User: The target is a DUF6894 domain-containing protein from Alphaproteobacteria: MPRYYFDAYDQSDLTRDEEGIHCDLRSEIQERAIDALPDMARDALPNGPNHDFRIQVRDESDRVVFRATLTLTSEWFEGGPAR
The starting binder is a nanobody: EVQLQASGGGLVQAGGSLRLSCAASGRTFITGDMAWFRQAPGKEREFVTAIDKHGDSTSYTDSVKGRFTISRDNAKNTVYLEMNSLKPEDTAVYYCATRTLFERAPLSEREAYHYWGQGTQVTVSS

Folding the sequences together gives this model.
């Protein structure tokens, strides 16, 4: 009965999953991890010109088996408002 | 590290109304769905209602349908429970709970909720 642990990063701010979730299929792991990223972004953004969110999934041996990253980058060019 | 604070309980006569609040603080960016459970003296803690993180889906136990309404204000990280037409059997400590963004169990699944508030007492007199 395999459990997987979904660690969430908002930039360097890690929340480690101590409970885990039973998953049998790769698609379950992938979907749960990726689906969380838009919600994390909705809650945290806007917050500066660059921002990374990451989910890392560990198995019961503490090995990372899946990772998903959502990255925001933004920049100003010449011609925008001075301030 | 998620903290939940339930408030708004009190003493009310049957047929009356109360509004409960549950405010979330701390590392709330990994949680979303919120639920209310209640525990009457000598009984097991039971599901009352829940709302998903977007407010799109709600669930109610049969005995409160039509009388209770759950809602949320995500800007304040707070959910509300409007309780109308209260009955003596609604007397209980009401607990709010939340679960991680990764959870897919039905909203009513108690074992999927790992973050719990201390509760607020609701007493309905005849």
């Amino acid at each position: 009965m395999p459990r997987y642990y979904f660690d969430a990063y908002d930039q360097s701010d890690l929340t480690r999953d101590e409970e885990g979730i039973h998953c049998d299929l790769r698609s379950e792991i992938q979907e749960r991890a990726i689906d969380a990223l838009p919600d994390m972004a909705r809650d945290a953004l806007p917050n500066g010109p660059n921002h990374d969110f990451r989910i890392q999934v560990r198995d019961e041996s503490d090995r990372v088996v899946f990772r998903a990253t959502l990255t925001l980058t933004s920049e100003w060019f010449e011609g925008g408002p001075a301030r | 590290e998620v903290q939940l604070q339930a408030s708004g309980g009190g003493l009310v006569q049957a047929g009356g109304s109360l509004r409960l609040s549950c405010a979330a603080s701390g590392r709330t960016f990994i949680t979303g769905d919120m639920a209310w459970f209640r525990q009457a003296p000598g009984k097991e803690r039971e599901f009352v209602t829940a709302i998903d993180k977007h407010g799109d889906s709600t669930s109610y136990t049969d005995s409160v349908k039509g009388r209770f309404t759950i809602s949320r204000d995500n800007a304040k990280n707070t959910v509300y429970l409007e309780m109308n037409s209260l009955k003596p059997e609604d007397t209980a400590v009401y607990y709010c709970a939340t679960r991680t963004l990764f959870e897919r169990a039905p909203l009513s699944e108690r074992e999927a909720y790992h973050y719990w508030g201390q509760g607020t007492q609701v007493t309905v007199s005849s």
Where do they meet?

Expert: The site spans a target helix bearing R32, D35, A36, D39, M40 and D43, strand residues including F6, A8, D10, T15 and I55, and loop residues E19 and I21. The nanobody's CDR1 loop lies mainly against the strands, CDR2 meets the helix, and CDR3 touches both. Numbering runs sequentially along each chain. All structures and binding effects here are computed, not measured.

User: Each trial is compared with the template, the best design so far. Is binding lost with the binder swaps L101H, E103D and R104N?

Expert: Yes, predicted binding declines. In the template's CDR3, L101 rests on target A36 and D39, R104 forms a salt bridge with target D35, and E103 only grazes the surface. The variant has no reliable pose, so lost packing and charge pairing are only plausible causes.

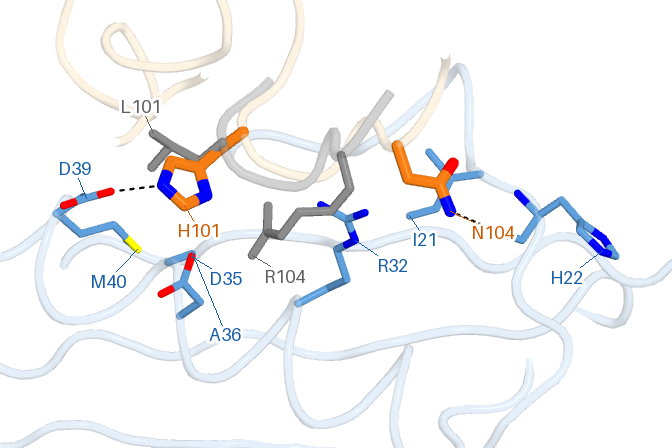
L101H and R104N near target R32, D35, A36 and D39, with old side chains gray, new ones orange and target residues blue. These views use one predicted model apiece and draw its polar contacts as dashes; the text counts only contacts that most of the models share.

User: After F29L, H54R and S57R, does the binder attach better?

Expert: Yes, it is predicted to attach better, and this becomes the template. In CDR1, L29 keeps phenylalanine's contacts with target D10 and M40 and adds A8 and T15. In CDR2, R54 turns a hydrogen bond with target D39 into a salt bridge, despite approaching the target's positive R42. Position 57 makes no lasting contact. Binder K53 shifts its salt bridge from target D39 to D43, while binder R27 loses its links to target D13 and T15. Better fit and charge pairing may both contribute.

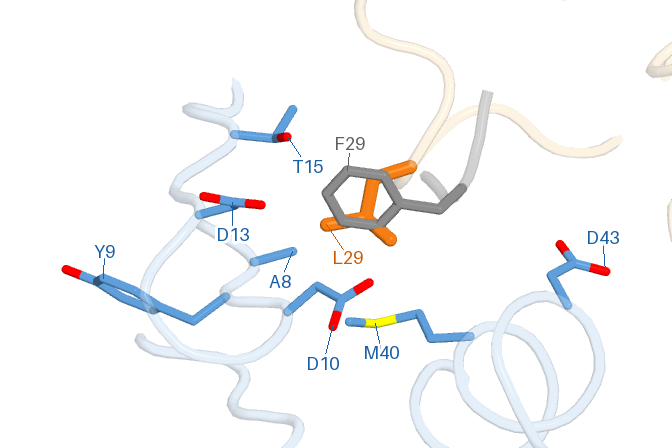
F29L among target A8, D10, T15 and M40.

User: Would I30F, L101M and R104K compromise the binder's hold?

Expert: Yes, the modelled hold weakens. In CDR1, F30 adds target R16 to isoleucine's contacts, but neighbouring binder L29 loses target A8, D10 and M40, perhaps displaced by the bulky ring. M101 loses target D39, while K104 keeps the bridge to target D35.

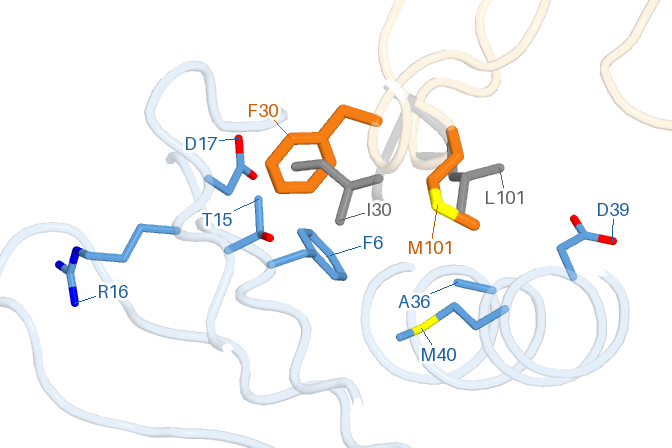
I30F and L101M with target T15, R16, D17, A36 and D39.

User: True or false: K53R, L101I and S108D change binding very little.

Expert: False; predicted binding deteriorates. R53 keeps the bridge to target D43 and adds contact with D39, and CDR3 position 108 stays out of contact. I101 retains target A36 but loses D39, suggesting that isoleucine, which branches nearer the backbone, fits this helix less well than leucine.

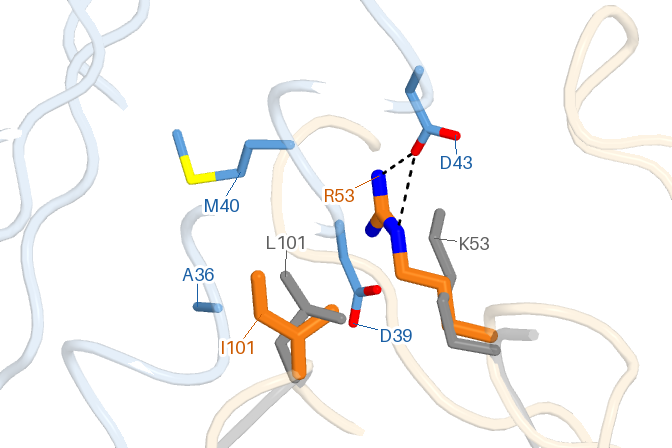
L101I and K53R beside target A36, D39, M40 and D43.

User: Do R27N, R54K and T100V leave the target more firmly bound?

Expert: No, far less firmly in the prediction, with no dependable pose. In the template, R27 in CDR1 and T100 in CDR3 only brush the target, while R54 pairs with target D39. Lysine keeps the charge but lacks arginine's broad hydrogen-bonding group, which might matter, though no swap is isolated.

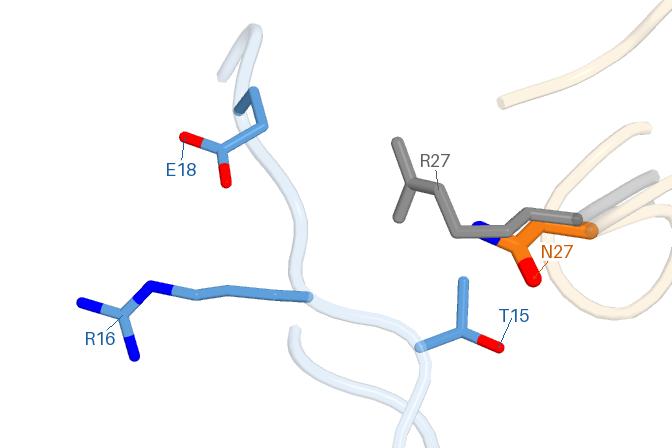
R27N near target T15, R16 and E18.

User: Is binding lost with Y115N?

Expert: No, predicted binding improves, and the swap joins the template. The CDR3 tyrosine only skims target E19, and asparagine makes no steady contact. Elsewhere, binder R54 gains a salt bridge with target D35, so the benefit may be indirect; the local contacts don't explain it.

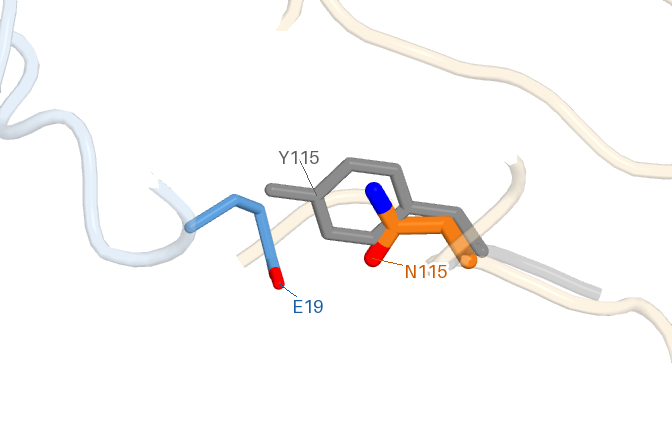
Y115N near target E19.

User: Does the binder attach better after R27G, R54F and F102M?

Expert: No, it is predicted to attach far less well, and its placement is uncertain. In this template, R27 pairs with target D13 again, R54 pairs with target D35 and D39, and F102 in CDR3 nestles against target F6, A36 and I55. Removing two positive charges and an aromatic ring probably undermines several footholds at once.

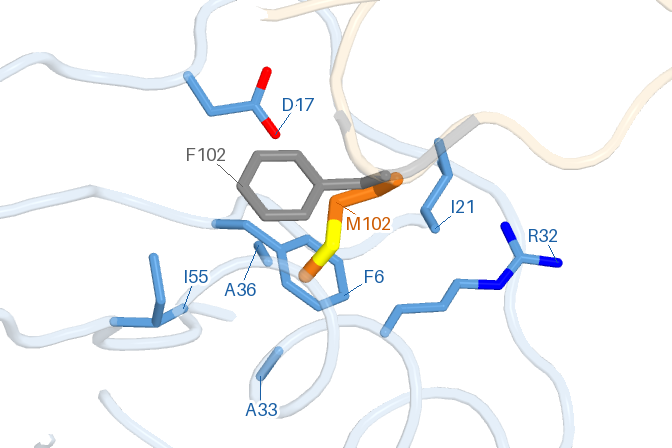
F102M laid onto the earlier design's pose, among target F6, R32, A36 and I55.

User: Would K53R, L101I and R110E likely compromise the hold?

Expert: Yes, severely, according to the prediction. R53 keeps lysine's contacts, but I101 again loses target D39. Binder R54 loses its bridge to target D35, although binder F102 gains target I21. Position 110 in CDR3 has no stable contact either way, but reversing its charge may be unfavorable near such an acidic target.

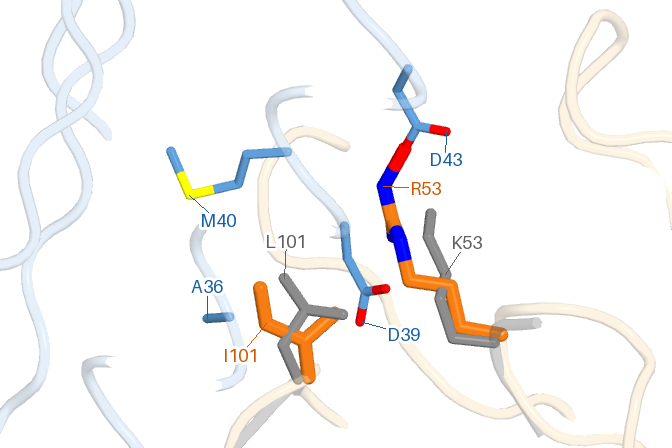
L101I and K53R facing target A36, D39, M40 and D43.

User: True or false: R27S, E103G and R104D make little difference to binding.

Expert: False; computed binding deteriorates sharply, and no trustworthy pose emerges. Serine cannot replace R27's salt bridge with target D13, and D104 puts an acid where arginine pairs with target D35. E103 hardly touches the target, though glycine could loosen the loop.

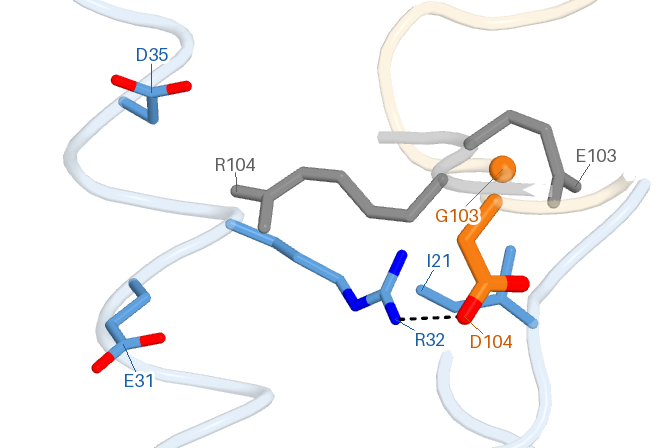
R104D and E103G near target I21, E31, R32 and D35.

User: Does S108D alone leave the target more firmly bound?

Expert: No, about as firmly in the prediction, so the template stays. Neither serine nor aspartate makes lasting contact. This suggests that the earlier decline with K53R, L101I and S108D stems from one or both of the other swaps.

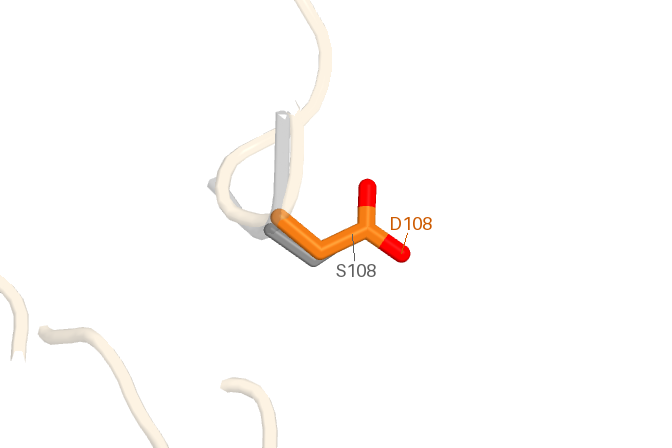
S108D, with no target residue close enough to be drawn.

User: Is binding lost with R104L?

Expert: Yes, predicted binding declines steeply. Leucine still lies against target R32 and removes the like-charge encounter there, but it cannot form the salt bridge with target D35. That bridge appears to outweigh any repulsion between the two arginines.

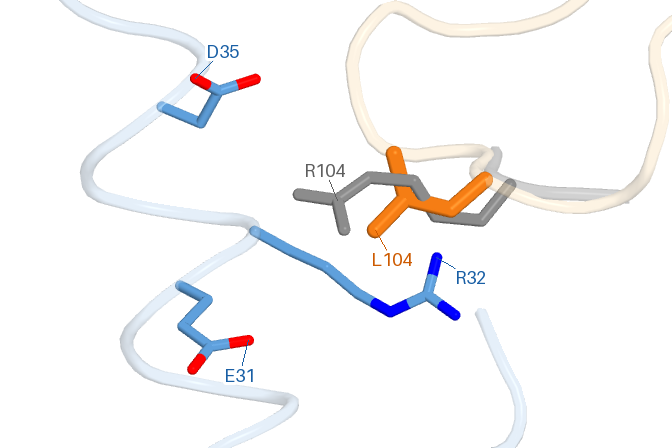
R104L beside target E31, R32 and D35.

User: After R104E, does the binder attach better?

Expert: No, it is expected to attach far less well. Glutamate could in principle pair with target R32, but in the model it only rests against it. The bridge to target D35 disappears, and the target's acidic E31 and D35 may repel the new charge.

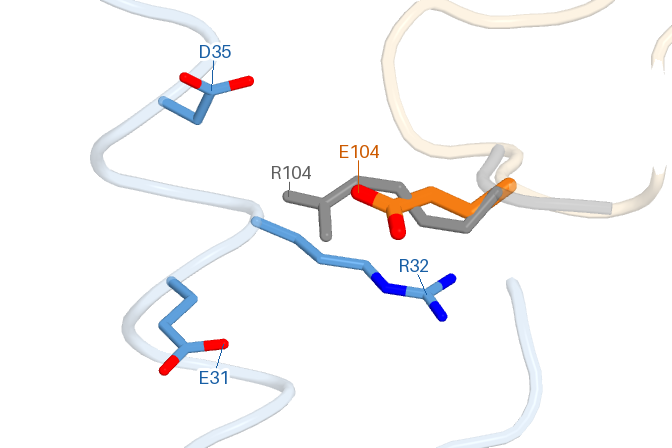
R104E beside target E31, R32 and D35.

User: Would F102V compromise the hold?

Expert: Yes, the predicted hold weakens greatly, leaving no reliable pose. F102 reaches target F6, A36 and I55, a hydrophobic patch between strands and helix, while its backbone hydrogen-bonds to target R32. Valine is also hydrophobic, but probably too short to fill that space.

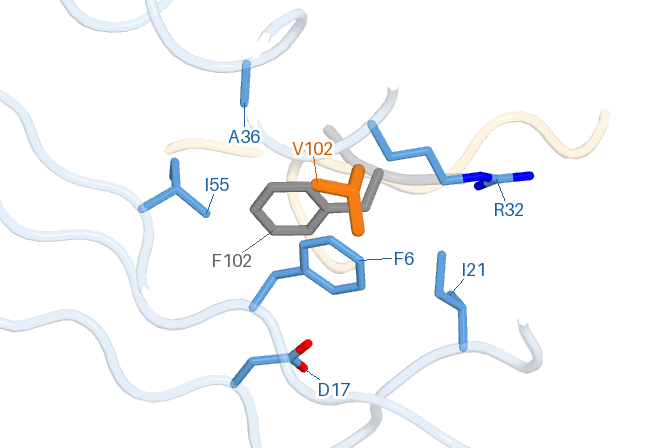
F102V among target F6, I21, R32, A36 and I55.

User: True or false: L29S, R54H and A105S change binding very little.

Expert: False; modelled binding deteriorates greatly. S29 hydrogen-bonds to target T15 but gives up leucine's packing across target A8, D10, T15 and M40. H54 trades salt bridges with target D35 and D39 for hydrogen bonds to D39 and R42. Position 105 in CDR3 stays clear. The new polar contacts seem poor compensation for the losses.

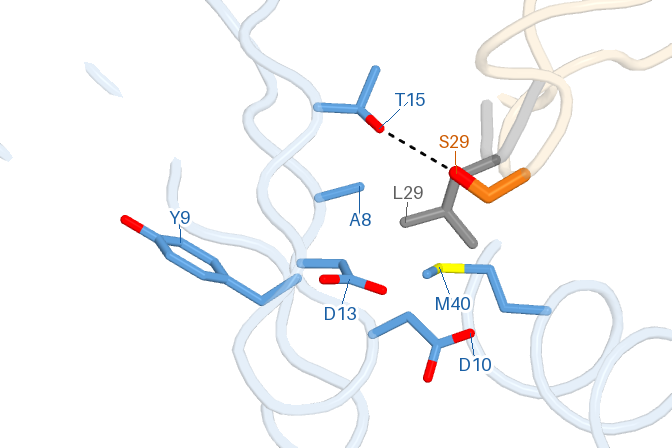
L29S among target A8, D10, T15 and M40.

User: Do I30T, T31V and D52S leave the target more firmly bound?

Expert: Yes, more firmly in the prediction, and all three enter the template. The contacts offer no clear reason. T30 only grazes target A8 and T15, whereas isoleucine sits against T15 and D17, and binder positions 31 and 52 have no steady contact before or after. Binder F102 gains target I21, but L29 loses target T15 and H114 loses a hydrogen bond to target E19. Removing the negative D52 from CDR2 might suit the acidic helix.

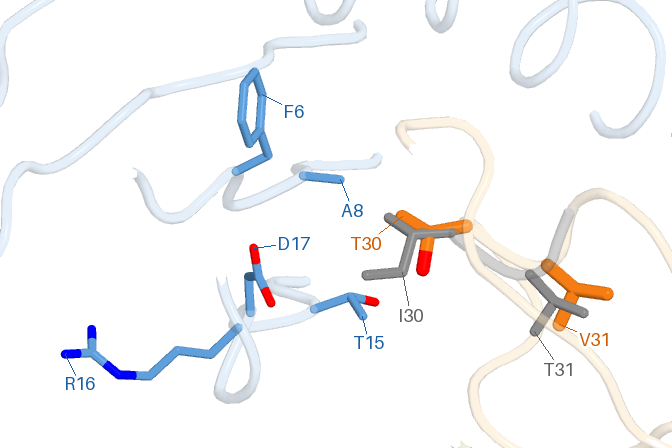
I30T and T31V near target A8, T15 and D17.

User: Is binding lost with F102Y, E103W and R104Y?

Expert: Yes, predicted binding falls sharply, without a convincing pose. Y102 would bring a hydroxyl to the hydrophobic patch, W103 adds bulk at a marginal contact, and Y104 cannot form a salt bridge with target D35. Any of these could contribute.

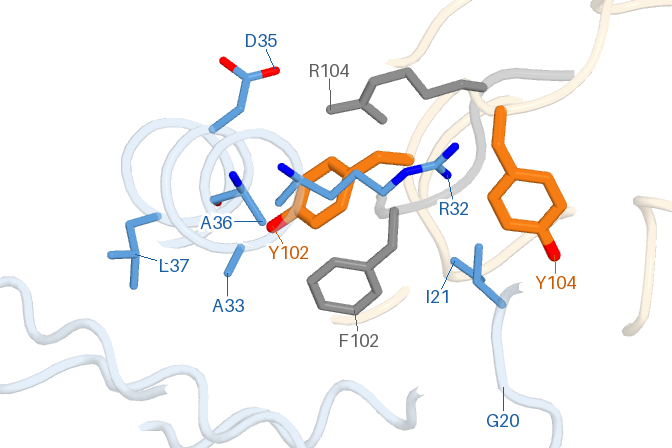
F102Y and R104Y laid onto the earlier design's pose, near target I21, R32, D35 and A36.

User: Does the binder attach better after R104N alone?

Expert: No, it is predicted to attach less well. Short, neutral asparagine loses the bridge to target D35 and scarcely reaches target R32. Binder F102 also loses its backbone hydrogen bond to that arginine. Together with the leucine and glutamate results, this suggests that position 104 needs both reach and positive charge.

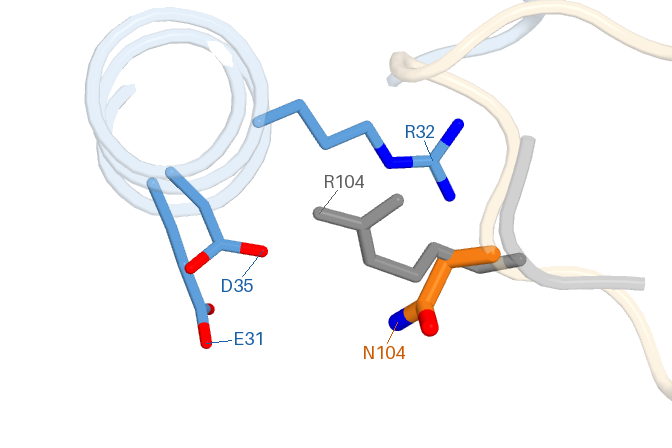
R104N beside target E31, R32 and D35.

User: Which design is best overall?

Expert: The one carrying F29L, I30T, T31V, D52S, H54R, S57R and Y115N, which has a confidently modelled interface and is predicted to bind far better than the start: EVQLQASGGGLVQAGGSLRLSCAASGRTLTVGDMAWFRQAPGKEREFVTAISKRGDRTSYTDSVKGRFTISRDNAKNTVYLEMNSLKPEDTAVYYCATRTLFERAPLSEREAYHNWGQGTQVTVSS

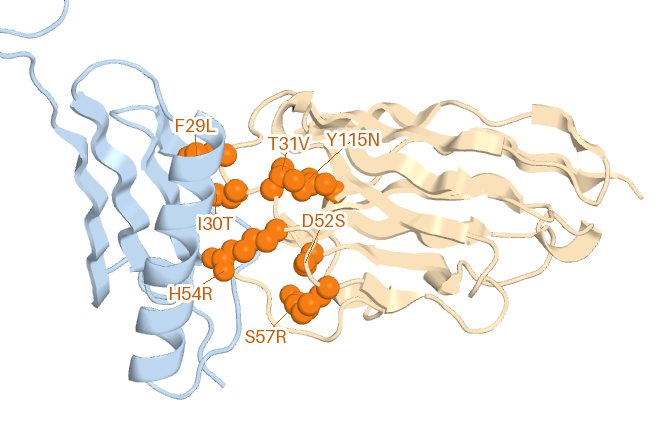
The whole final complex, with the target pale blue, the binder pale orange and side chains that differ from the start as orange spheres.

User: What does this target want from a binder?

Expert: The predictions favor hydrophobic packing bordered by positive charges. Binder F102 supplies an aromatic ring against target F6, I21, A36 and I55. Leucine suits binder position 101, against target A36 and D39, and position 29, against target A8, Y9, D10 and M40, though neither position is varied alone.

Along the helix, binder R104 pairs with target D35, R54 with target D39, and K53 with target D43. Binder R27 adds a hydrogen bond to the backbone of target L14, and H114 rests on target E19. Single swaps give the clearest support to keeping F102 and R104, and to asparagine over tyrosine at 115.

The predictions disfavor shrinking F102 or making position 104 neutral or acidic. Less directly, combined swaps argue against serine at 29 and against replacing R27, R54 or L101.